Designing a minibinder against a Gloeothece DUF29 domain-containing protein

Target sequence: MQTYDGDFYQWTVEQAQALRQRDLDSLDWDNLIEEIESLGKSDYARVSSKVMRIIQHKLKIDYVAIPECIKHWQHEIKVWQKDIKRQISPSMIRKLLVDLDELFLDAKDLVLDEYDVELPQECPYSLDELVSSEKR

Starting binder sequence: SPELIQYQNLLSAQEELAEALRAEKAEKGEGASPELIQMIRDLENMIDNLEPHVRRMEAEEAAAAQ

The two are predicted to dock like this:
Amino acid sequence: MQTYDGDFYQWTVEQAQALRQRDLDSLDWDNLIEEIESLGKSDYARVSSKVMRIIQHKLKIDYVAIPECIKHWQHEIKVWQKDIKRQISPSMIRKLLVDLDELFLDAKDLVLDEYDVELPQECPYSLDELVSSEKR
Amino acid sequence: SPELIQYQNLLSAQEELAEALRAEKAEKGEGASPELIQMIRDLENMIDNLEPHVRRMEAEEAAAAQ
Repeated sequence: MQTYDGDFYQWTVEQAQALRQRDLDSLDWDNLIEEIESLGKSDYARVSSKVMRIIQHKLKIDYVAIPECIKHWQHEIKVWQKDIKRQISPSMIRKLLVDLDELFLDAKDLVLDEYDVELPQECPYSLDELVSSEKR
Repeated sequence: SPELIQYQNLLSAQEELAEALRAEKAEKGEGASPELIQMIRDLENMIDNLEPHVRRMEAEEAAAAQ
């Protein structure tokens, strides 16, 4: 039986086989859990980063409001929202709700690093409007 | 892709075992061991992380195939 540290492809084949055969002694529980949790953390990091960027760009549209930039910023938001739709899950939505204030503060810091504007103290956007494309 | 097939197979295998263990737990009722309960919990946790990953990979391959 291949170990996790050896051939990862072969390891996954052997673990799937052990699961199907209910061969509990051959299951590498620690590495299965660790690898799969790492996938979940990576997926969440990708989605939460895009939510932060959407907040950043909504703040720029709403409070920096440079006319020549608005269509570009709106387009970037739409691209990120499309990407999020393909990746988001109910468990990620729950985590994003918990993290929303922190993501807002990160986005706010990025805007204030570039522009001299006044921004809200609390996130003015709901998670729903951040992750889904809305038209006027 | 070979990577998507690997994760689909792993996910499917996890779901099959989880279903079998949940049936065993239901049959044993309050007699179900702590070890059985923990295995179910670990599998459910892994499925919760792996399933969205697999669904994303499937969507990306479908979009690329257009």

The site is mostly helical. The binder's first helix lies along target Y9, T12, A16, L19 and R20. Its second crosses hydrophobic target W29, L32, I33, I36 and L39, then reaches target D43, Q87 and S89.

All structures and binding outcomes here are predicted, not measured. Each candidate mutates the reference, the best design so far, and is compared with it. Residues belong to the binder unless marked as the target's.

1. What do E3->K, Q14->T and R41->E do? Result: They are expected to hurt greatly, and no reliable complex emerges. Q14 only grazes target L19 and I36, while E3 and R41 have no lasting target contacts, so the contacts leave this failure unexplained.

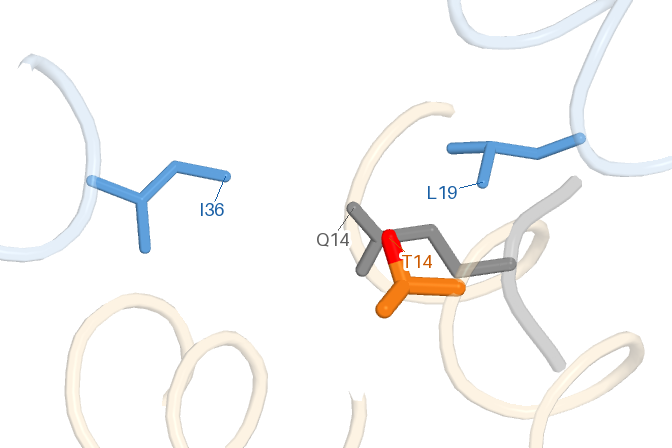
Q14->T near target L19 and I36, with the old side chain gray, the new one orange and target residues blue. Each close-up shows one of several predicted models, with close polar atoms joined by dashes; some don't hold up in repeat predictions, and the text doesn't count them.

2. How do A13->G and D48->E fare? Result: The pair is expected to help and becomes the reference. Unlike D48, the longer E48 reaches target S91 and forms a salt bridge with target R94. G13 gives up most of alanine's packing on target A16, L19 and R20, but L10, Q14 and A20 gain contacts, perhaps because the helix settles closer.

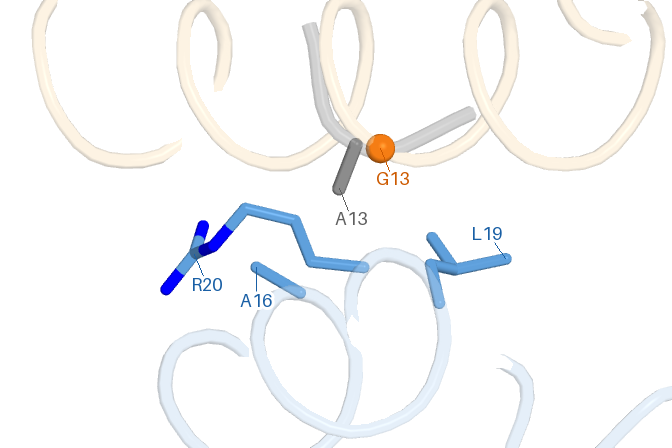
A13->G beside target A16, L19 and R20.

3. What follows from Q6->S, G13->V and L50->M? Result: These are expected to hurt badly, leaving the pose uncertain. Serine may be too short to replace Q6 against target Y9 and T12, valine may crowd target L19 and R20, and methionine could alter L50's fit on target I36.

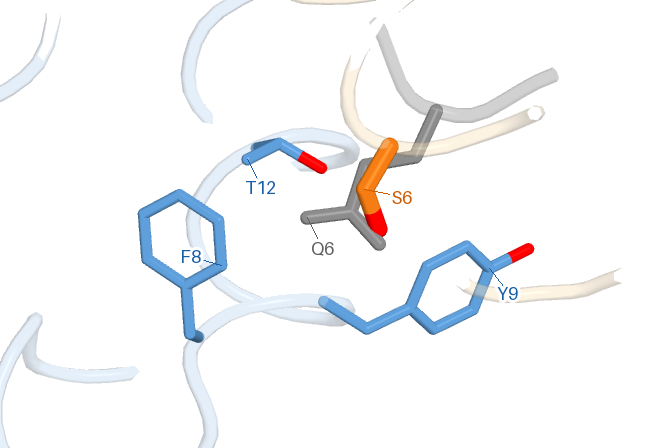
Q6->S with target F8, Y9 and T12.

4. What about G13->A, L17->F and H53->Y? Result: The set is expected to hurt severely, with no dependable placement. The starting design accommodates A13, so suspicion falls more on the aromatic rings, which replace L17 against target R22 and L24 and H53's hydrogen bond to target D43.

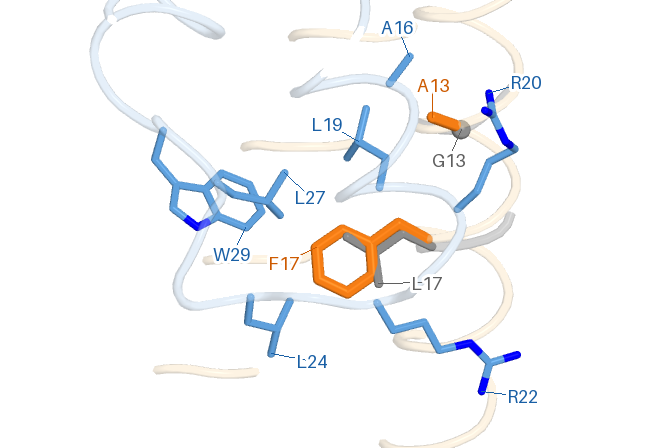
L17->F and G13->A, overlaid on the reference pose, near target L19, R20, R22 and L24.

5. How do Q14->Y and M39->Q compare? Result: They are expected to hurt greatly, and the binder finds no convincing position. M39 covers target L24 and W29, a greasy patch that probably suits an amide poorly. Tyrosine may also be too large where Q14 meets target L19.

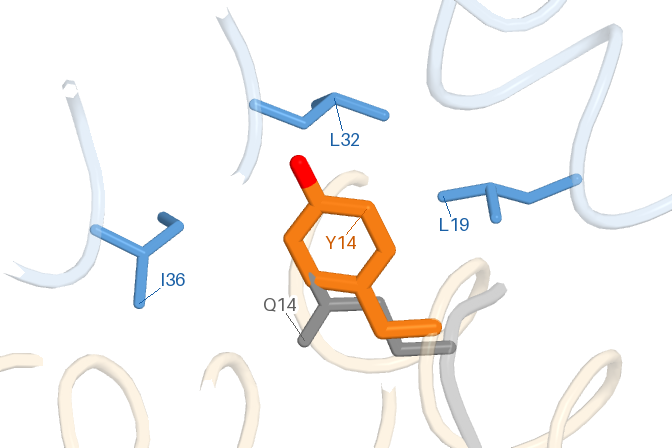
Q14->Y, overlaid on the reference pose, with target L19, L32 and I36.

6. What comes of E16->W and N49->S? Result: This candidate is expected to hurt a great deal. E16 only brushes target R20, whereas W16 hydrogen-bonds to its backbone and rests against target R20 and R22. S49, however, loses most of N49's packing on target I36 and G40. Added contacts do not guarantee a better design.

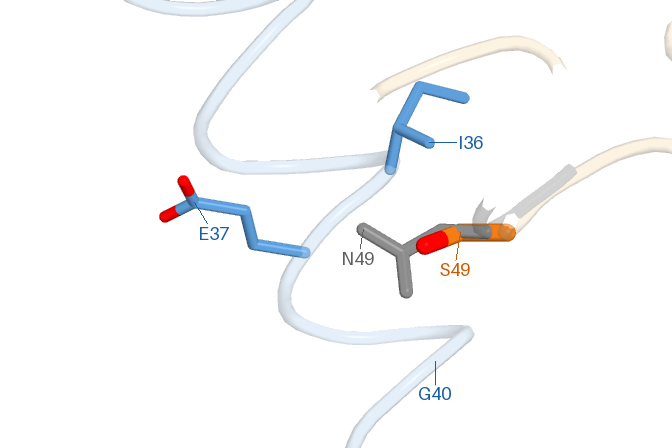
N49->S beside target I36, E37 and G40.

7. What happens with M46->Q and E48->T? Result: They are expected to hurt sharply, and docking becomes unreliable. M46 nestles among target W29, L32, I33 and I36, where burying a polar group is probably costly. Threonine also lacks the charge behind E48's salt bridge to target R94.

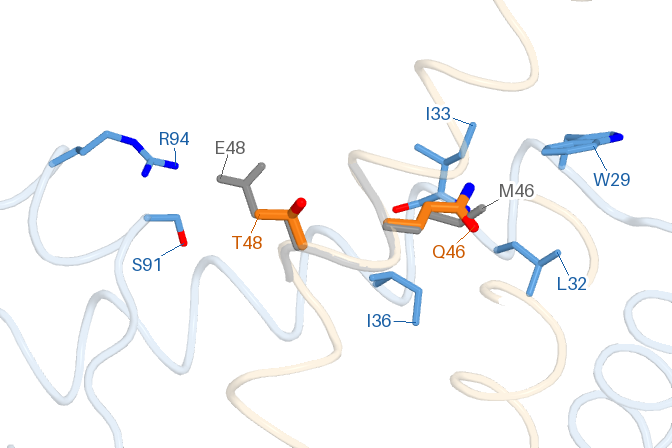
M46->Q and E48->T, overlaid on the reference pose, with target W29, L32, I33, I36, S91 and R94.

8. How do L4->I, Q6->M and Q14->M fare? Result: Together they are expected to help, giving a new reference. M6 trades a hydrogen bond to target T12 for packing that extends to target F8. M14 keeps target L19 and adds target I36, which N49 releases. Position 4 stays off the interface, so the flexible, nonpolar methionines are the likelier contributors.

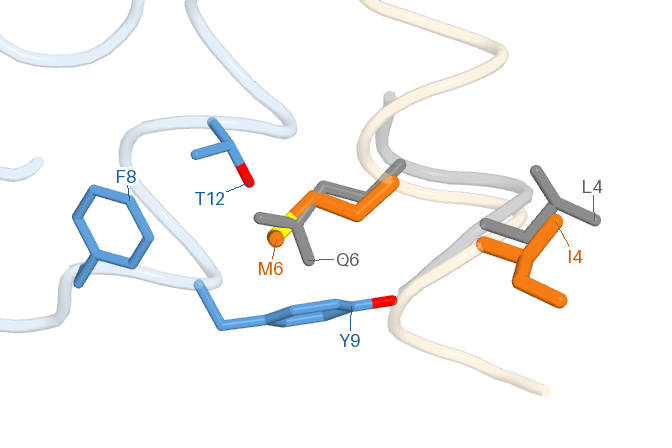
Q6->M and L4->I, shown with target F8, Y9 and T12.

9. What do P2->A, G13->N and E16->D do? Result: The combination is expected to hurt greatly. N13 presses on target L19 and R20, while L10 loses target T12, Q15 and A16, suggesting that the added bulk displaces the helix. Position 16 stays marginal, and position 2 remains clear of the target.

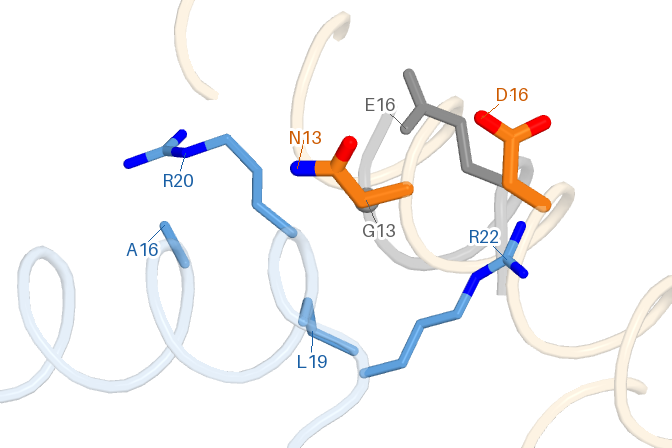
G13->N and E16->D near target A16, L19, R20 and R22.

10. What about M6->V, M14->L and H53->Y? Result: These are expected to hurt. The branched replacements seem to reach less far: V6 loses target F8 and L14 loses target I36. Y53 still touches target L39 but drops histidine's hydrogen bond to target D43, which now pairs with R56.

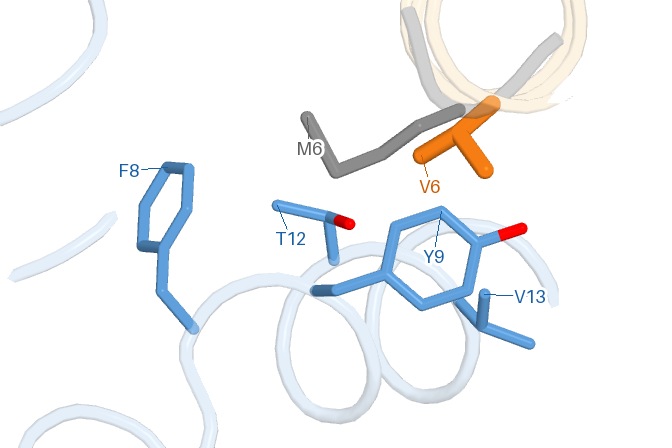
M6->V beside target F8, Y9, T12 and V13.

11. What follows from L17->K and L43->H? Result: They are expected to hurt badly, with no trustworthy complex. L17 rests on target R22 and L24, and L43 on target W29. Both mutations add polarity to this packing, and lysine may also be repelled by the arginine.

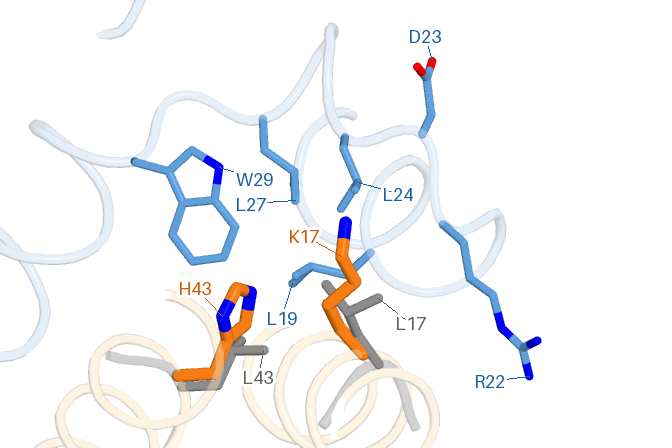
L17->K and L43->H, overlaid on the reference pose, near target R22, L24 and W29.

12. How do Y7->F, N49->S and P52->E compare? Result: The trio is expected to hurt. F7 preserves the contact with target L39, but S49 loses target G40 and only skims target I36. E52 loosens proline's contact with target S89, and E48 stops packing on target S91. Thinner packing along the second helix may outweigh gains elsewhere.

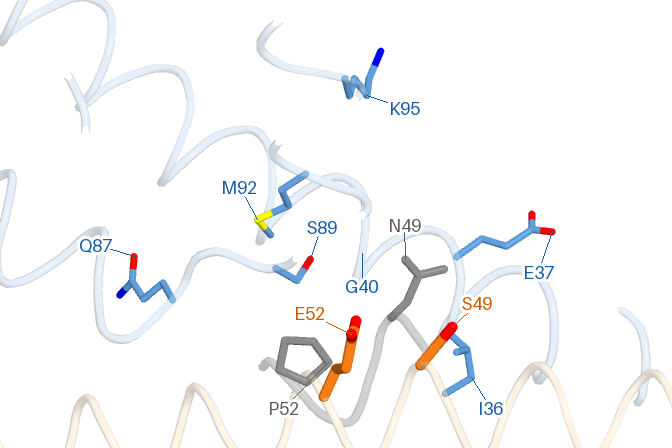
N49->S and P52->E with target I36, G40, Q87 and S89.

13. What comes of M6->F, E48->D and P52->H? Result: They are expected to hurt severely. The rigid F6 keeps target T12 but loses target F8 and Y9, and H52 only grazes target S89 and its surroundings. D48 loses the bonds to target S91 and R94 despite keeping its charge, suggesting that length matters here.

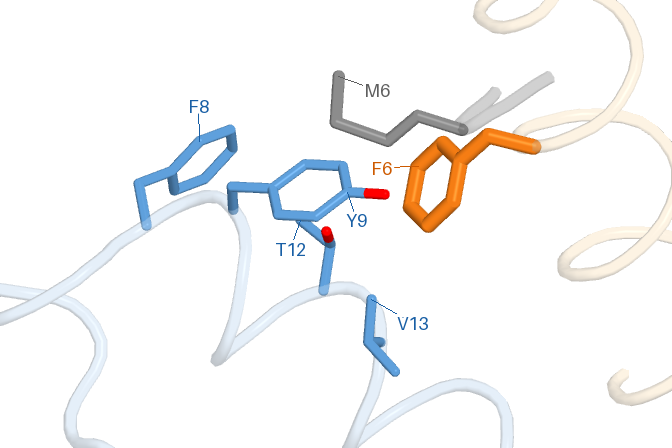
M6->F beside target F8, Y9, T12 and V13.

14. What happens with A20->Q, M46->R and L50->Y? Result: This set is expected to hurt greatly, and no clear binding mode remains. Arginine would put a charge into M46's hydrophobic seat around target W29, a plausible cause. The other mutations enlarge side chains already touching target R22 (A20) and I36 (L50).

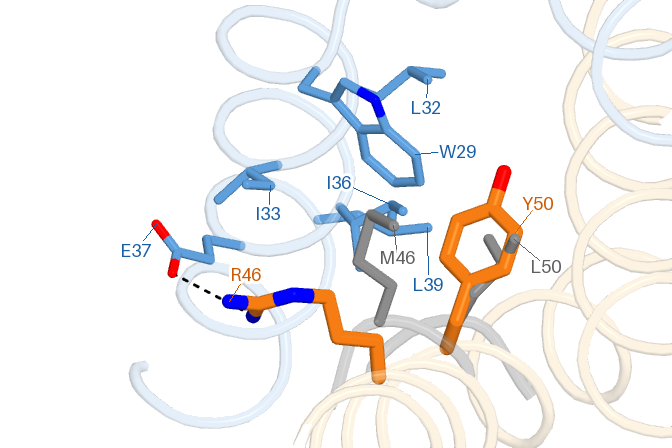
M46->R and L50->Y with target W29, L32, I33, I36 and L39.

15. How do E16->K and H53->N fare? Result: The pair is expected to hurt considerably, a large setback. N53 still contacts target L39 and D43 but lacks the hydrogen bond to the latter, and P52 leaves target S89. K16, like E16, only brushes target R20, though their now matching charges could be unfavorable.

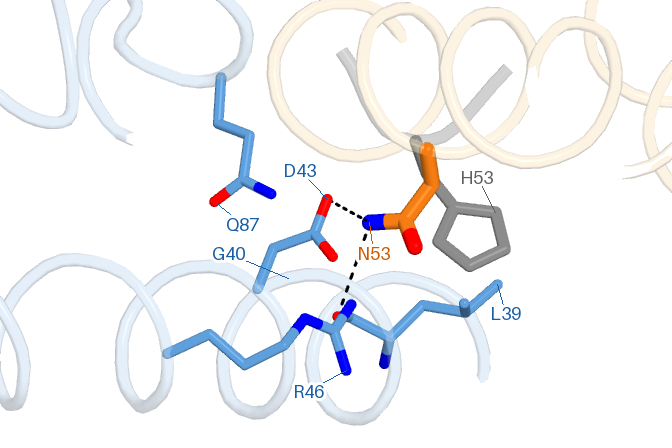
H53->N near target L39, G40, D43, R46 and Q87.

16. What do N9->Q, L10->F and M39->L do? Result: They are expected to hurt greatly. Position 9 stays peripheral, and F10 keeps leucine's partners, target T12, Q15 and A16. L39 holds target W29 but loses target L24, and D42 slips off target W29. These modest shifts do not fully explain so large a drop.

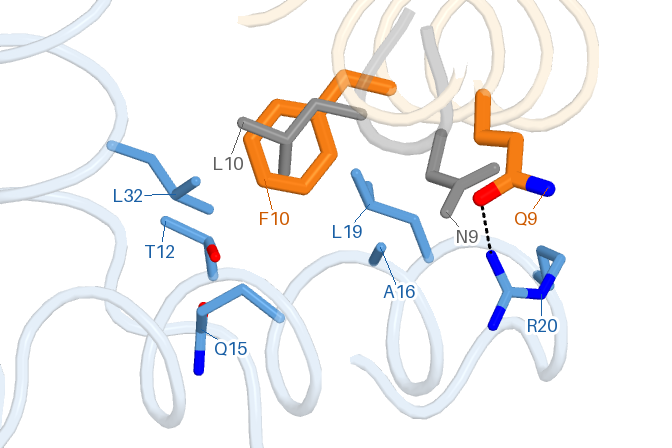
L10->F and N9->Q with target T12, Q15, A16 and R20.

17. What about E16->D and L43->K? Result: These are expected to hurt badly, leaving the binder without a reliable pose. E16 has little target contact, and candidate 9 still docks with D16. That points toward lysine replacing L43's nonpolar contact with target W29.

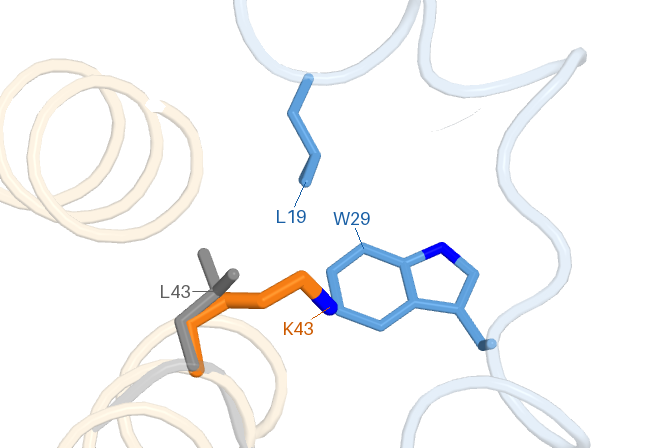
L43->K, overlaid on the reference pose, beside target L19 and W29.

18. What follows from L10->E, D42->K and L50->F? Result: The candidate is expected to hurt severely, and its placement is uncertain. Glutamate brings charge to L10's seat on target T12, Q15 and A16. Lysine reverses D42's charge beside target W29 and I33, and phenylalanine adds bulk against target I36. Any could be responsible.

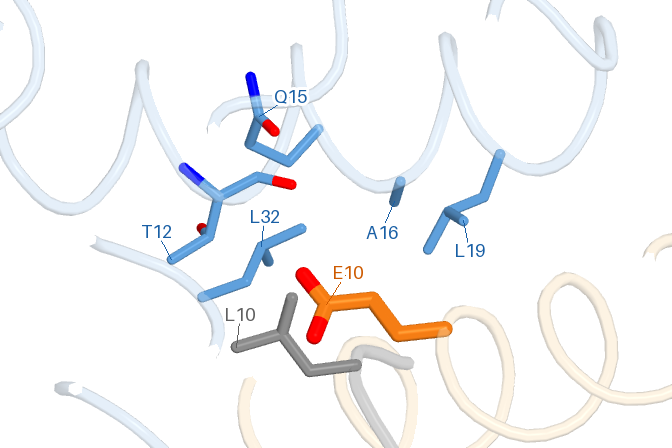
L10->E near target T12, Q15, A16, L19 and L32.

19. How do N49->I, P52->S and E60->Q compare? Result: They are expected to help and are carried forward. N49 contacts only target G40, while hydrophobic I49 also covers target I36 and L39. S52 exchanges proline's packing on target S89 for a hydrogen bond to the backbone of target Q87, and E48 gains one to target S89. Q60 loses a faint contact with target R46. The improvement comes despite M14 releasing target I36.

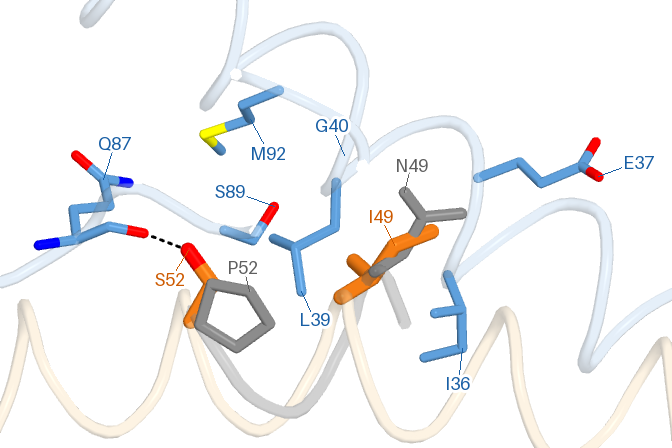
N49->I and P52->S with target I36, L39, G40, Q87 and S89.

Candidate 19 is the best overall, with a confidently modelled interface and far better predicted binding than the start. It carries L4->I, Q6->M, A13->G, Q14->M, D48->E, N49->I, P52->S and E60->Q.

Final binder sequence: SPEIIMYQNLLSGMEELAEALRAEKAEKGEGASPELIQMIRDLENMIEILESHVRRMEAQEAAAAQ

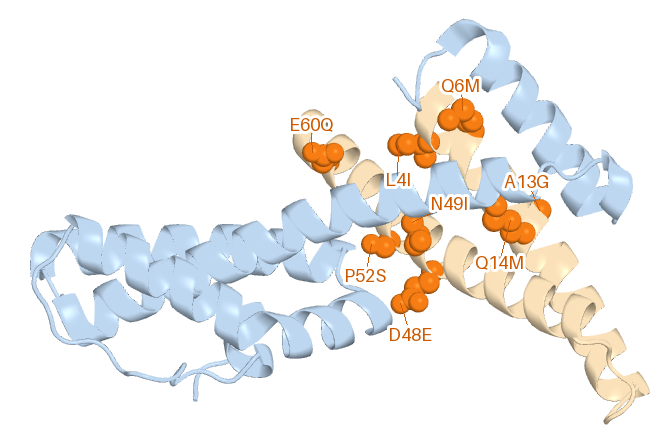
The final complex, with the target pale blue, the binder pale orange and side chains that differ from the start as orange spheres.

Because mutations come in groups, preferences at single positions are inferences. The predictions favor a nonpolar core: M39, L43 and M46 around target W29, with I49 and L50 on target I36. Along the first helix, they favor methionine at 6 and 14, leucine at 10 and 17, and glycine at 13. At the polar edge, they favor E48 reaching target S89 and S91, S52 bonding to the backbone of target Q87, and H53 bonding to target D43. They disfavor polar or charged replacements in the core, bulk at 13, serine at 49, shorter side chains at 48, and new aromatic rings at already packed positions such as 6, 10, 17 and 50.